Scientist: The target is a RelE family toxin from Bacteroidales: MPTLQLTILEEARNFLESLPGQARKKMLHNIWRVTEGEKNSELFKKLEGSEIWEFRAMSGGMAYRLLSFWDKEERSLVVATHGFTKKAQKTPKKEIVRAEAIMRWYYEQKSKNQ

The starting nanobody, numbered sequentially along its chain, is: QVQLQESGGGLVQAGGSLRLSCAASGRPPSVIIMGWFRQAPGKEREFVAAIDWIERTTKYVDSVKGRFTISRDNSKNTVYLEMNSLKPEDTAVYYCGATTNILGLDRFRGRVDYWGQGTQVTVSS

Structure prediction before any mutation:
């Protein structure tokens, strides 16, 4: 079974580095479960009305989200844009808009590096 | 695609020091995890050192611990390998390797996506 791969952009890296160690380990473990084929909307789900997906983790009573998108040009590649600590029940629209802007930037940069 | 260019190899006396550099170009927008490998004649390429900035750790093969230091410049496009107290056993072609796969958190123990051409290090007694 082809393994899903996750790559990250700089802002997603900064988020992961900023997390408490247990939260970072939990998020990375949940990502690993998804890459191994676990289909579980509590770990990874598509956000309504968008091409943006979110990885999900709970640690120390806090909900963390890492937003991402599937690279349309690479088989089984997910690209993480940035993350945030979730304070409301729904992912804020501003975070989805931000992820979409980062996604557009990503494709622009890929075309320049061809 | 990422291109990796090693430099800094050469001939050095046992006990000496050498600094290798690896510069990445053609870089995708993704974060790149970089590290060092080496291959002596007739042997398989072996892991030497990697830096995992996400977990803020460095990893080394046991035979070089305390003698080699991996570091990265502020741009994150270049990694260095400071090699001290060199031994004839360190003689090898040293390769820079890179991956964009975050789950290679054990620093190239999984998959290496890009290789440099290598730089020869020869340690004479």
């Amino acid at each position: 079974m082809p393994t899903l791969q996750l790559t990250i952009l700089e802002e997603a890296r900064n988020f992961l580095e900023s997390l408490p160690g247990q939260a970072r380990k939990k998020m990375l473990h949940n990502i690993w479960r998804v890459t191994e084929g676990e289909k579980n909307s509590e770990l990874f789900k598509k956000l309504e009305g968008s091409e943006i997906w979110e990885f999900r983790a709970m640690s120390g009573g806090m909900a963390y989200r890492l937003l991402s998108f599937w690279d349309k040009e690479e088989r089984s590649l997910v690209v993480a844009t940035h993350g945030f600590t979730k304070k409301a029940q729904k992912t804020p629209k501003k975070e989805i808009v931000r992820a979409e802007a980062i996604m557009r930037w990503y494709y622009e940069q890929k075309s320049k590096n061809q | 695609q990422v291109q990796l260019q090693e430099s800094g190899g050469g001939l050095v006396q046992a006990g000496g020091s050498l600094r290798l550099s690896c510069a990445a170009s053609g870089r995708p927008p993704s974060v790149i995890i970089m590290g060092w490998f080496r291959q002596a004649p007739g042997k398989e390429r072996e892991f030497v050192a990697a830096i995992d900035w996400i977990e803020r750790t460095t990893k080394y093969v046991d035979s070089v611990k305390g003698r080699f230091t991996i570091s990265r410049d502020n741009s994150k496009n270049t990694v260095y390998l400071e090699m001290n107290s060199l031994k004839p056993e360190d003689t090898a072609v040293y390769y820079c390797g890179a991956t964009t796969n975050i789950l290679g958190l054990d620093r190239f123990r999984g998959r290496v996506d890009y290789w440099g051409q290598g730089t020869q290090v020869t340690v004479s007694s």

Colleague: Every structure and binding outcome here comes from a model, not from a measurement.

Scientist: The binder's Pro29, in CDR1, rests against the target's Trp105, Tyr106, Gln109 and Lys110. Is P29S good or bad for binding?

Colleague: Bad, by prediction, and no reliable pose emerges. Serine probably gives up both the ring's nonpolar contact and its stiffening of the loop. The starting design remains the incumbent.

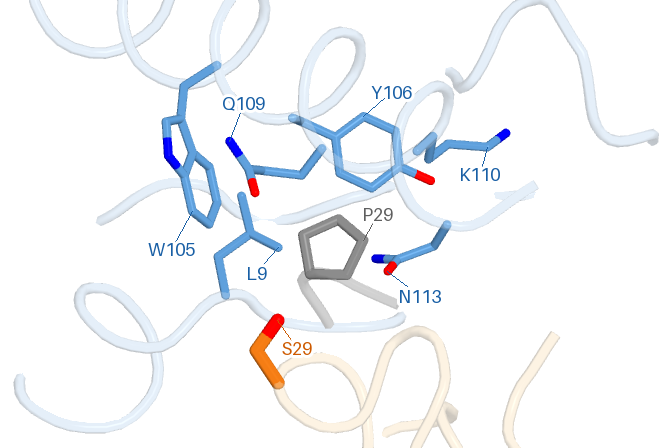
P29S near the target's Trp105 and Tyr106, with the old side chain gray, the new one orange and target residues blue. Throughout, dashed lines are the polar contacts of just the one model drawn; the description keeps to bonds found in a majority of the models.

Scientist: In CDR3, Ile102 touches the target's Ile8, while Asp113 has no lasting contact. What's your best estimate for I102V+D113Q?

Colleague: Weaker binding, by this estimate, with an uncertain pose. The shorter valine may reach Ile8 less well, but either mutation could be responsible.

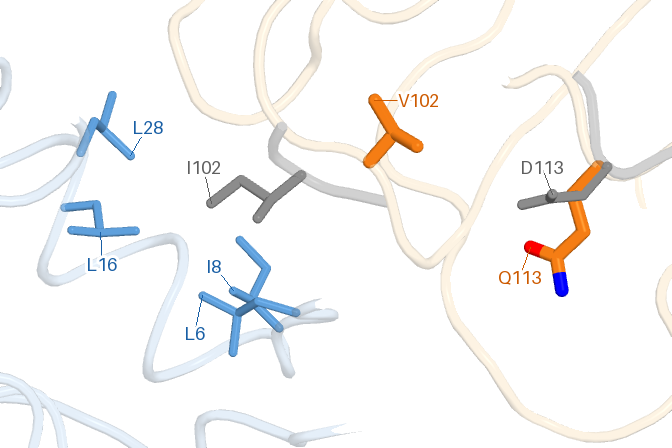
I102V+D113Q overlaid on the earlier pose, with the target's Leu6, Ile8 and Leu28.

Scientist: Say whether P29S+I102V raises binding, given Pro29's contacts around the target's Tyr106 and Ile102's with its Ile8.

Colleague: It doesn't; predicted binding drops, and again the placement is unclear. P29S loses on its own, so this says little about valine.

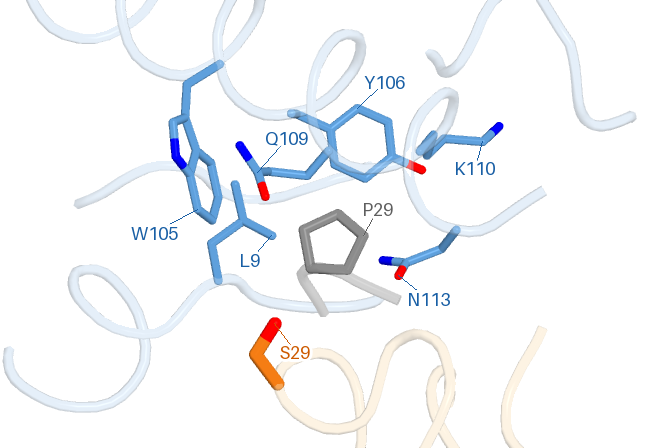
P29S overlaid on the earlier pose, with the target's Trp105, Tyr106, Gln109 and Lys110.

Scientist: Ser30 grazes the target's Thr7, Ile8, Leu9 and Tyr106. Val31 touches Ile8 and Arg13, and forms a backbone-to-backbone hydrogen bond with Ile8. Does S30P+V31Y strengthen binding?

Colleague: No, modelled binding gets weaker, without a dependable pose. Proline restricts the backbone and tyrosine adds bulk, and either might disturb that pairing.

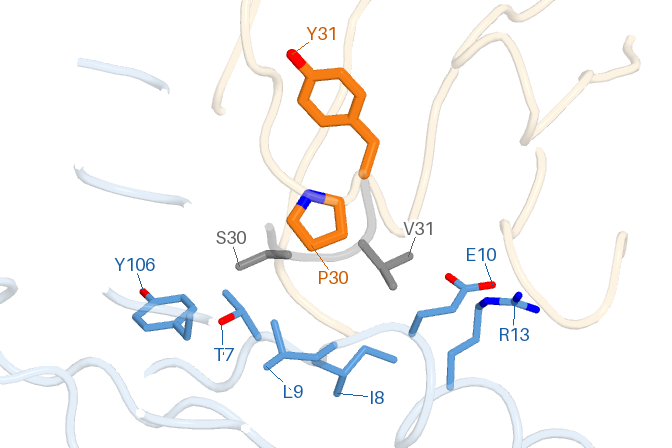
S30P+V31Y overlaid on the earlier pose, with the target's Ile8 and Arg13.

Scientist: Neither Gly104 nor Asp113 in CDR3 keeps contact with the target. Relative to the incumbent, would G104P+D113Q raise or lower binding?

Colleague: Raise it greatly, the model suggests, making this the new incumbent. Pro104 lies against the target's Trp32, and Gln113 hydrogen-bonds to its Gln5. The pose shifts: the binder's Ile32 meets Ile8, Ile54 meets Leu16, and Val31 trades its backbone bond with Ile8 for one with Arg13. Pro29 leaves Tyr106, and Arg27 loses a hydrogen bond to the target's Asn113. Proline suits an aromatic face and may steady the loop, though neither mutation is tested alone.

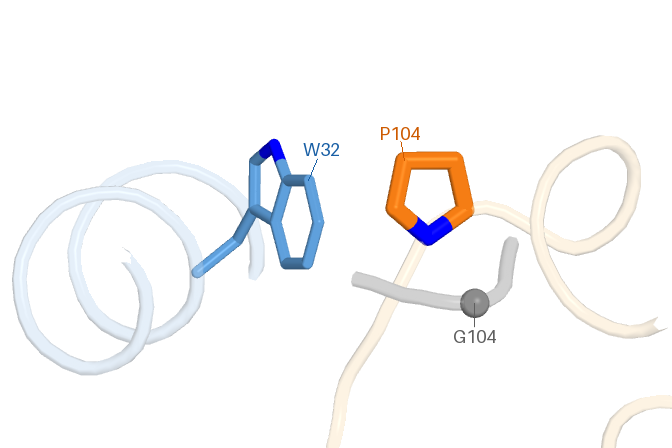
G104P beside the target's Trp32, with the old binder overlaid on the new pose.

Scientist: Ile102 now nestles among the target's Leu6, Ile8, Leu28 and Ile31, and Leu103 touches its Trp32. What does I102V+L103W do to the complex?

Colleague: It weakens it sharply in the prediction, leaving no trustworthy pose. Valine may underfill that hydrophobic patch, or tryptophan may crowd its edge.

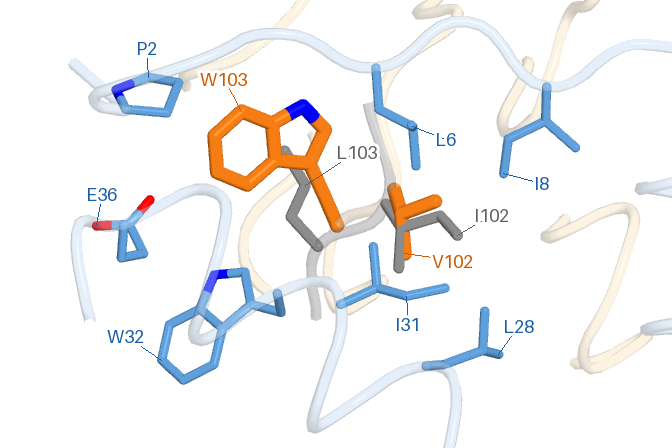
I102V+L103W with the target's Leu6, Ile8, Leu28, Ile31 and Trp32.

Scientist: Ser30 sits against the target's Ile8, and CDR2's Ile54 against its Leu16, Glu17, Arg24 and Leu28. Good or bad: S30L+I54S?

Colleague: Very bad for predicted binding, and the pose is unresolved. Serine probably can't replace isoleucine's broad nonpolar contact, and leucine may be too large at 30.

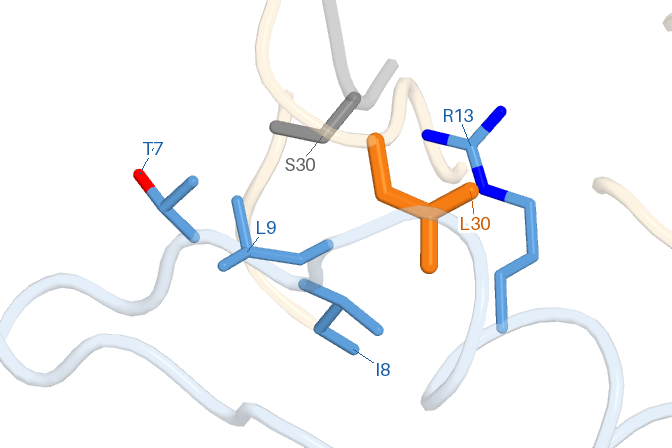
S30L overlaid on the earlier pose, with the target's Ile8 and Arg13.

Scientist: Arg27 touches the target's Asn113. Asn101 lies against its Gln5, hydrogen-bonding to that residue and to Leu6's backbone. Could you estimate the effect of R27Q+N101T?

Colleague: It weakens binding, by this estimate. Thr101 still touches Gln5 but makes neither hydrogen bond. Gln27 gains a backbone bond to Asn113, and the binder's Ser30 and Asn77 gain bonds to Ile8 and Arg13. My inference is that asparagine's amide, which both donates and accepts, matters more than those gains.

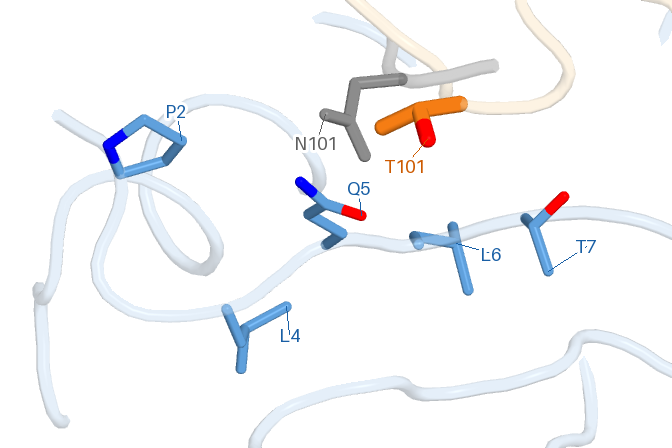
N101T beside the target's Gln5 and Leu6.

Scientist: Trp53 leans on the target's Arg13, and Ile54 on its Leu16, Glu17, Arg24 and Leu28. Say whether W53Y+I54V raises binding.

Colleague: It doesn't; computed binding falls. Tyr53 only brushes Glu17, and Val54 keeps its other partners but loses Glu17. Reduced coverage of this helical surface is a plausible cause, from either mutation.

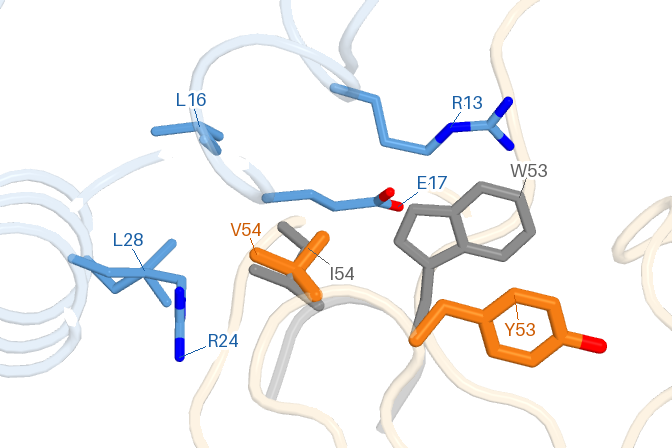
W53Y+I54V with the target's Arg13, Leu16, Glu17, Arg24 and Leu28.

Scientist: Val31 makes a backbone hydrogen bond to the target's Arg13, and Leu103 contacts its Trp32. Does V31I+L103H strengthen binding?

Colleague: No, it is predicted to get much weaker. Ile31 keeps the bond, while His103 hardly reaches Trp32. Histidine may be too polar there, but the contacts don't explain so large a drop.

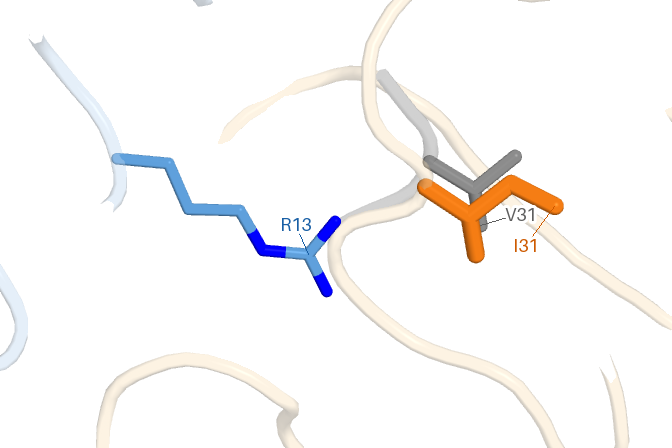
V31I beside the target's Arg13.

Scientist: Would W53L+L103M be expected to raise or lower binding, with Trp53 on the target's Arg13 and Leu103 on its Trp32?

Colleague: Raise it, most likely, so this becomes the incumbent. Leu53 only skims Arg13 and Glu17, and Met103 skims Trp32. The framework's Lys76 gains contact with Glu17, though it also nears the like-charged Arg13. These contacts don't clearly account for the gain, and I can't credit either mutation alone.

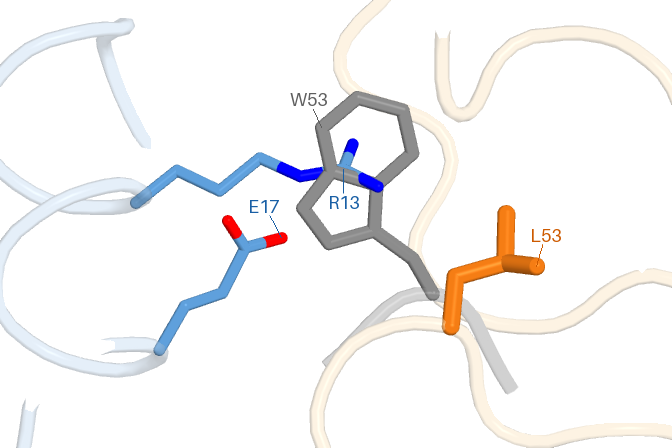
W53L with the target's Arg13 and Glu17.

Scientist: Leu53 has only those light contacts. Glu55 lies against the target's Arg24 and Leu28, with salt bridges to Arg24 and Lys25. What does L53V+E55R do to the complex?

Colleague: The model has it weakening. Arg55 keeps only Leu28, and Val53 just grazes Glu17. The binder's Thr100 and Gln113 pick up hydrogen bonds, but Val31 loses its bond and Lys76 leaves Glu17. Placing a positive charge beside two basic residues is the likely problem.

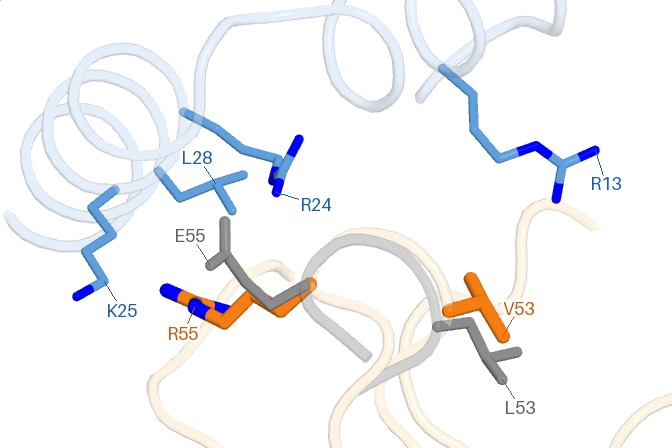
L53V+E55R with the target's Arg13, Arg24, Lys25 and Leu28.

Scientist: Ser30 lightly touches the target's Ile8 and Arg13, and Glu55 bridges to its Arg24 and Lys25. Is S30L+E55D good or bad?

Colleague: Very bad, as modelled. Asp55 touches Arg24 but forms neither salt bridge, so reach seems to matter as well as charge. Leu30 presses on Ile8 and Arg13, while Val31 loses its hydrogen bond and Ile102 leaves Leu6. Leucine could share the blame, since both variants carrying it fare far worse.

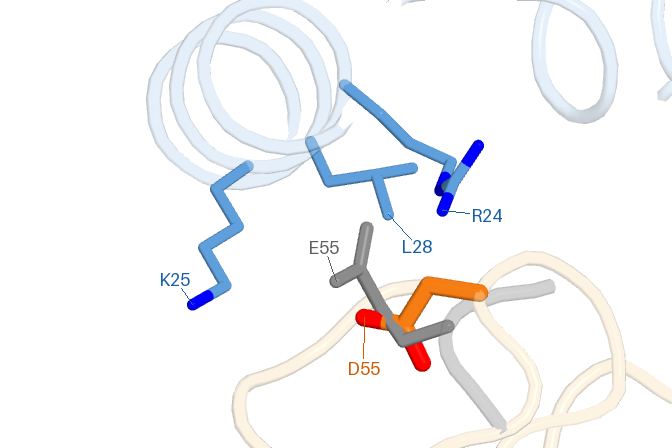
E55D with the target's Arg24, Lys25 and Leu28.

Scientist: What's your best estimate for I102K, where isoleucine contacts the target's Leu6, Ile8, Leu28 and Ile31?

Colleague: Much weaker binding, by this estimate, and no credible pose. Burying a charge among those hydrophobic side chains is probably costly.

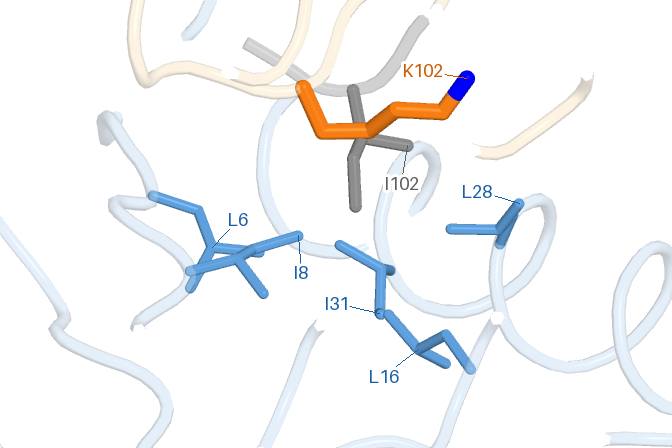
I102K with the target's Leu6, Ile8, Leu28 and Ile31.

Scientist: CDR3's Arg111 forms a salt bridge with the target's Glu36. Say whether R111L raises binding.

Colleague: It doesn't; predicted binding falls steeply. Leu111 finds no lasting partner. With only one mutation involved, the lost charge pair is the likely cause.

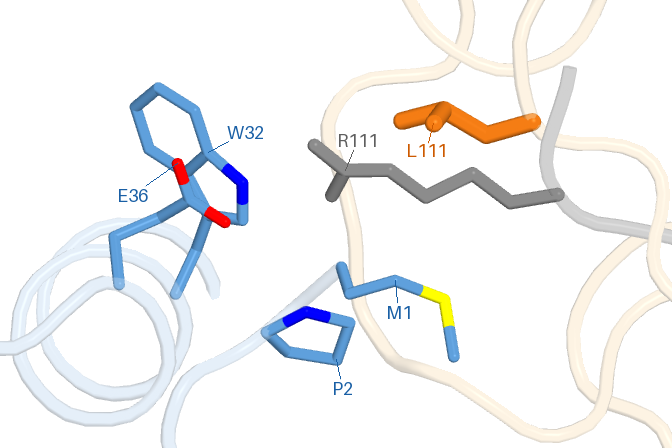
R111L with the target's Pro2, Trp32 and Glu36.

Scientist: In the incumbent, Pro29 has no persistent target contact. Does P29S strengthen binding here?

Colleague: Yes, predicted binding strengthens, and the mutation is kept. Ser29 makes a backbone hydrogen bond to the target's Arg13. The binder's Ile54 also reaches Arg13, Thr100 bonds to Leu6's backbone and Asn101 to Gln5, although Ile102 loses Ile8. This mutation scores as a loss in the starting design, where proline has packing to give up. After the pose shift, freeing the backbone probably helps more than the ring does.

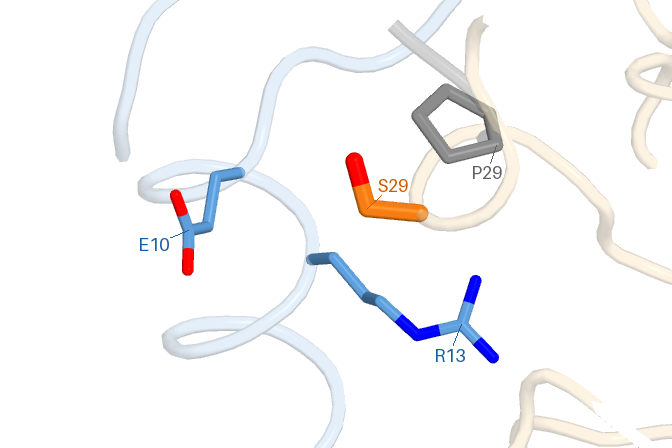
P29S with the target's Glu10 and Arg13, the old binder overlaid on the new pose.

Scientist: Which design is best overall?

Colleague: That last variant, carrying P29S+W53L+L103M+G104P+D113Q. It is predicted to bind far better than the start, and the model is confident of its interface. Its sequence is: QVQLQESGGGLVQAGGSLRLSCAASGRPSSVIIMGWFRQAPGKEREFVAAIDLIERTTKYVDSVKGRFTISRDNSKNTVYLEMNSLKPEDTAVYYCGATTNIMPLDRFRGRVQYWGQGTQVTVSS

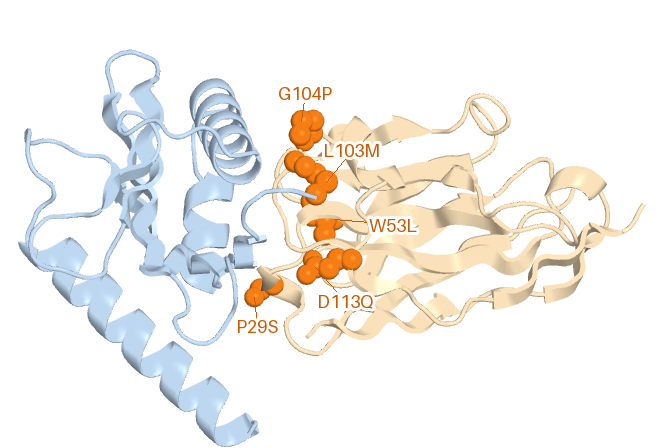
The final complex, with the target pale blue, the binder pale orange and the side chains that differ from the start as orange spheres.

Scientist: What does this target want from a binder?

Colleague: The predictions favor a hydrophobic center with well-matched polar partners around it. The binder's Ile102 and Ile54 cover the target's nonpolar surface around Leu28, with Ile32 on Ile8 and Pro104 on Trp32. Long charged side chains flank them: Glu55 pairs with the target's Arg24 and Lys25, Arg111 with its Glu36, and Lys76 with its Glu17. Thr100 and Asn101 hydrogen-bond to the target's strand at Gln5 and Leu6. In CDR1, small residues at 29 to 31 bond to Arg13 and Ile8.

The clearest things to avoid are lysine at 102 and losing the arginine at 111. Paired mutations also argue, less firmly, against shrinking 54 or 102, shortening or reversing the charge at 55, replacing Asn101, adding bulk at 30 or 31, and putting an aromatic ring at 103.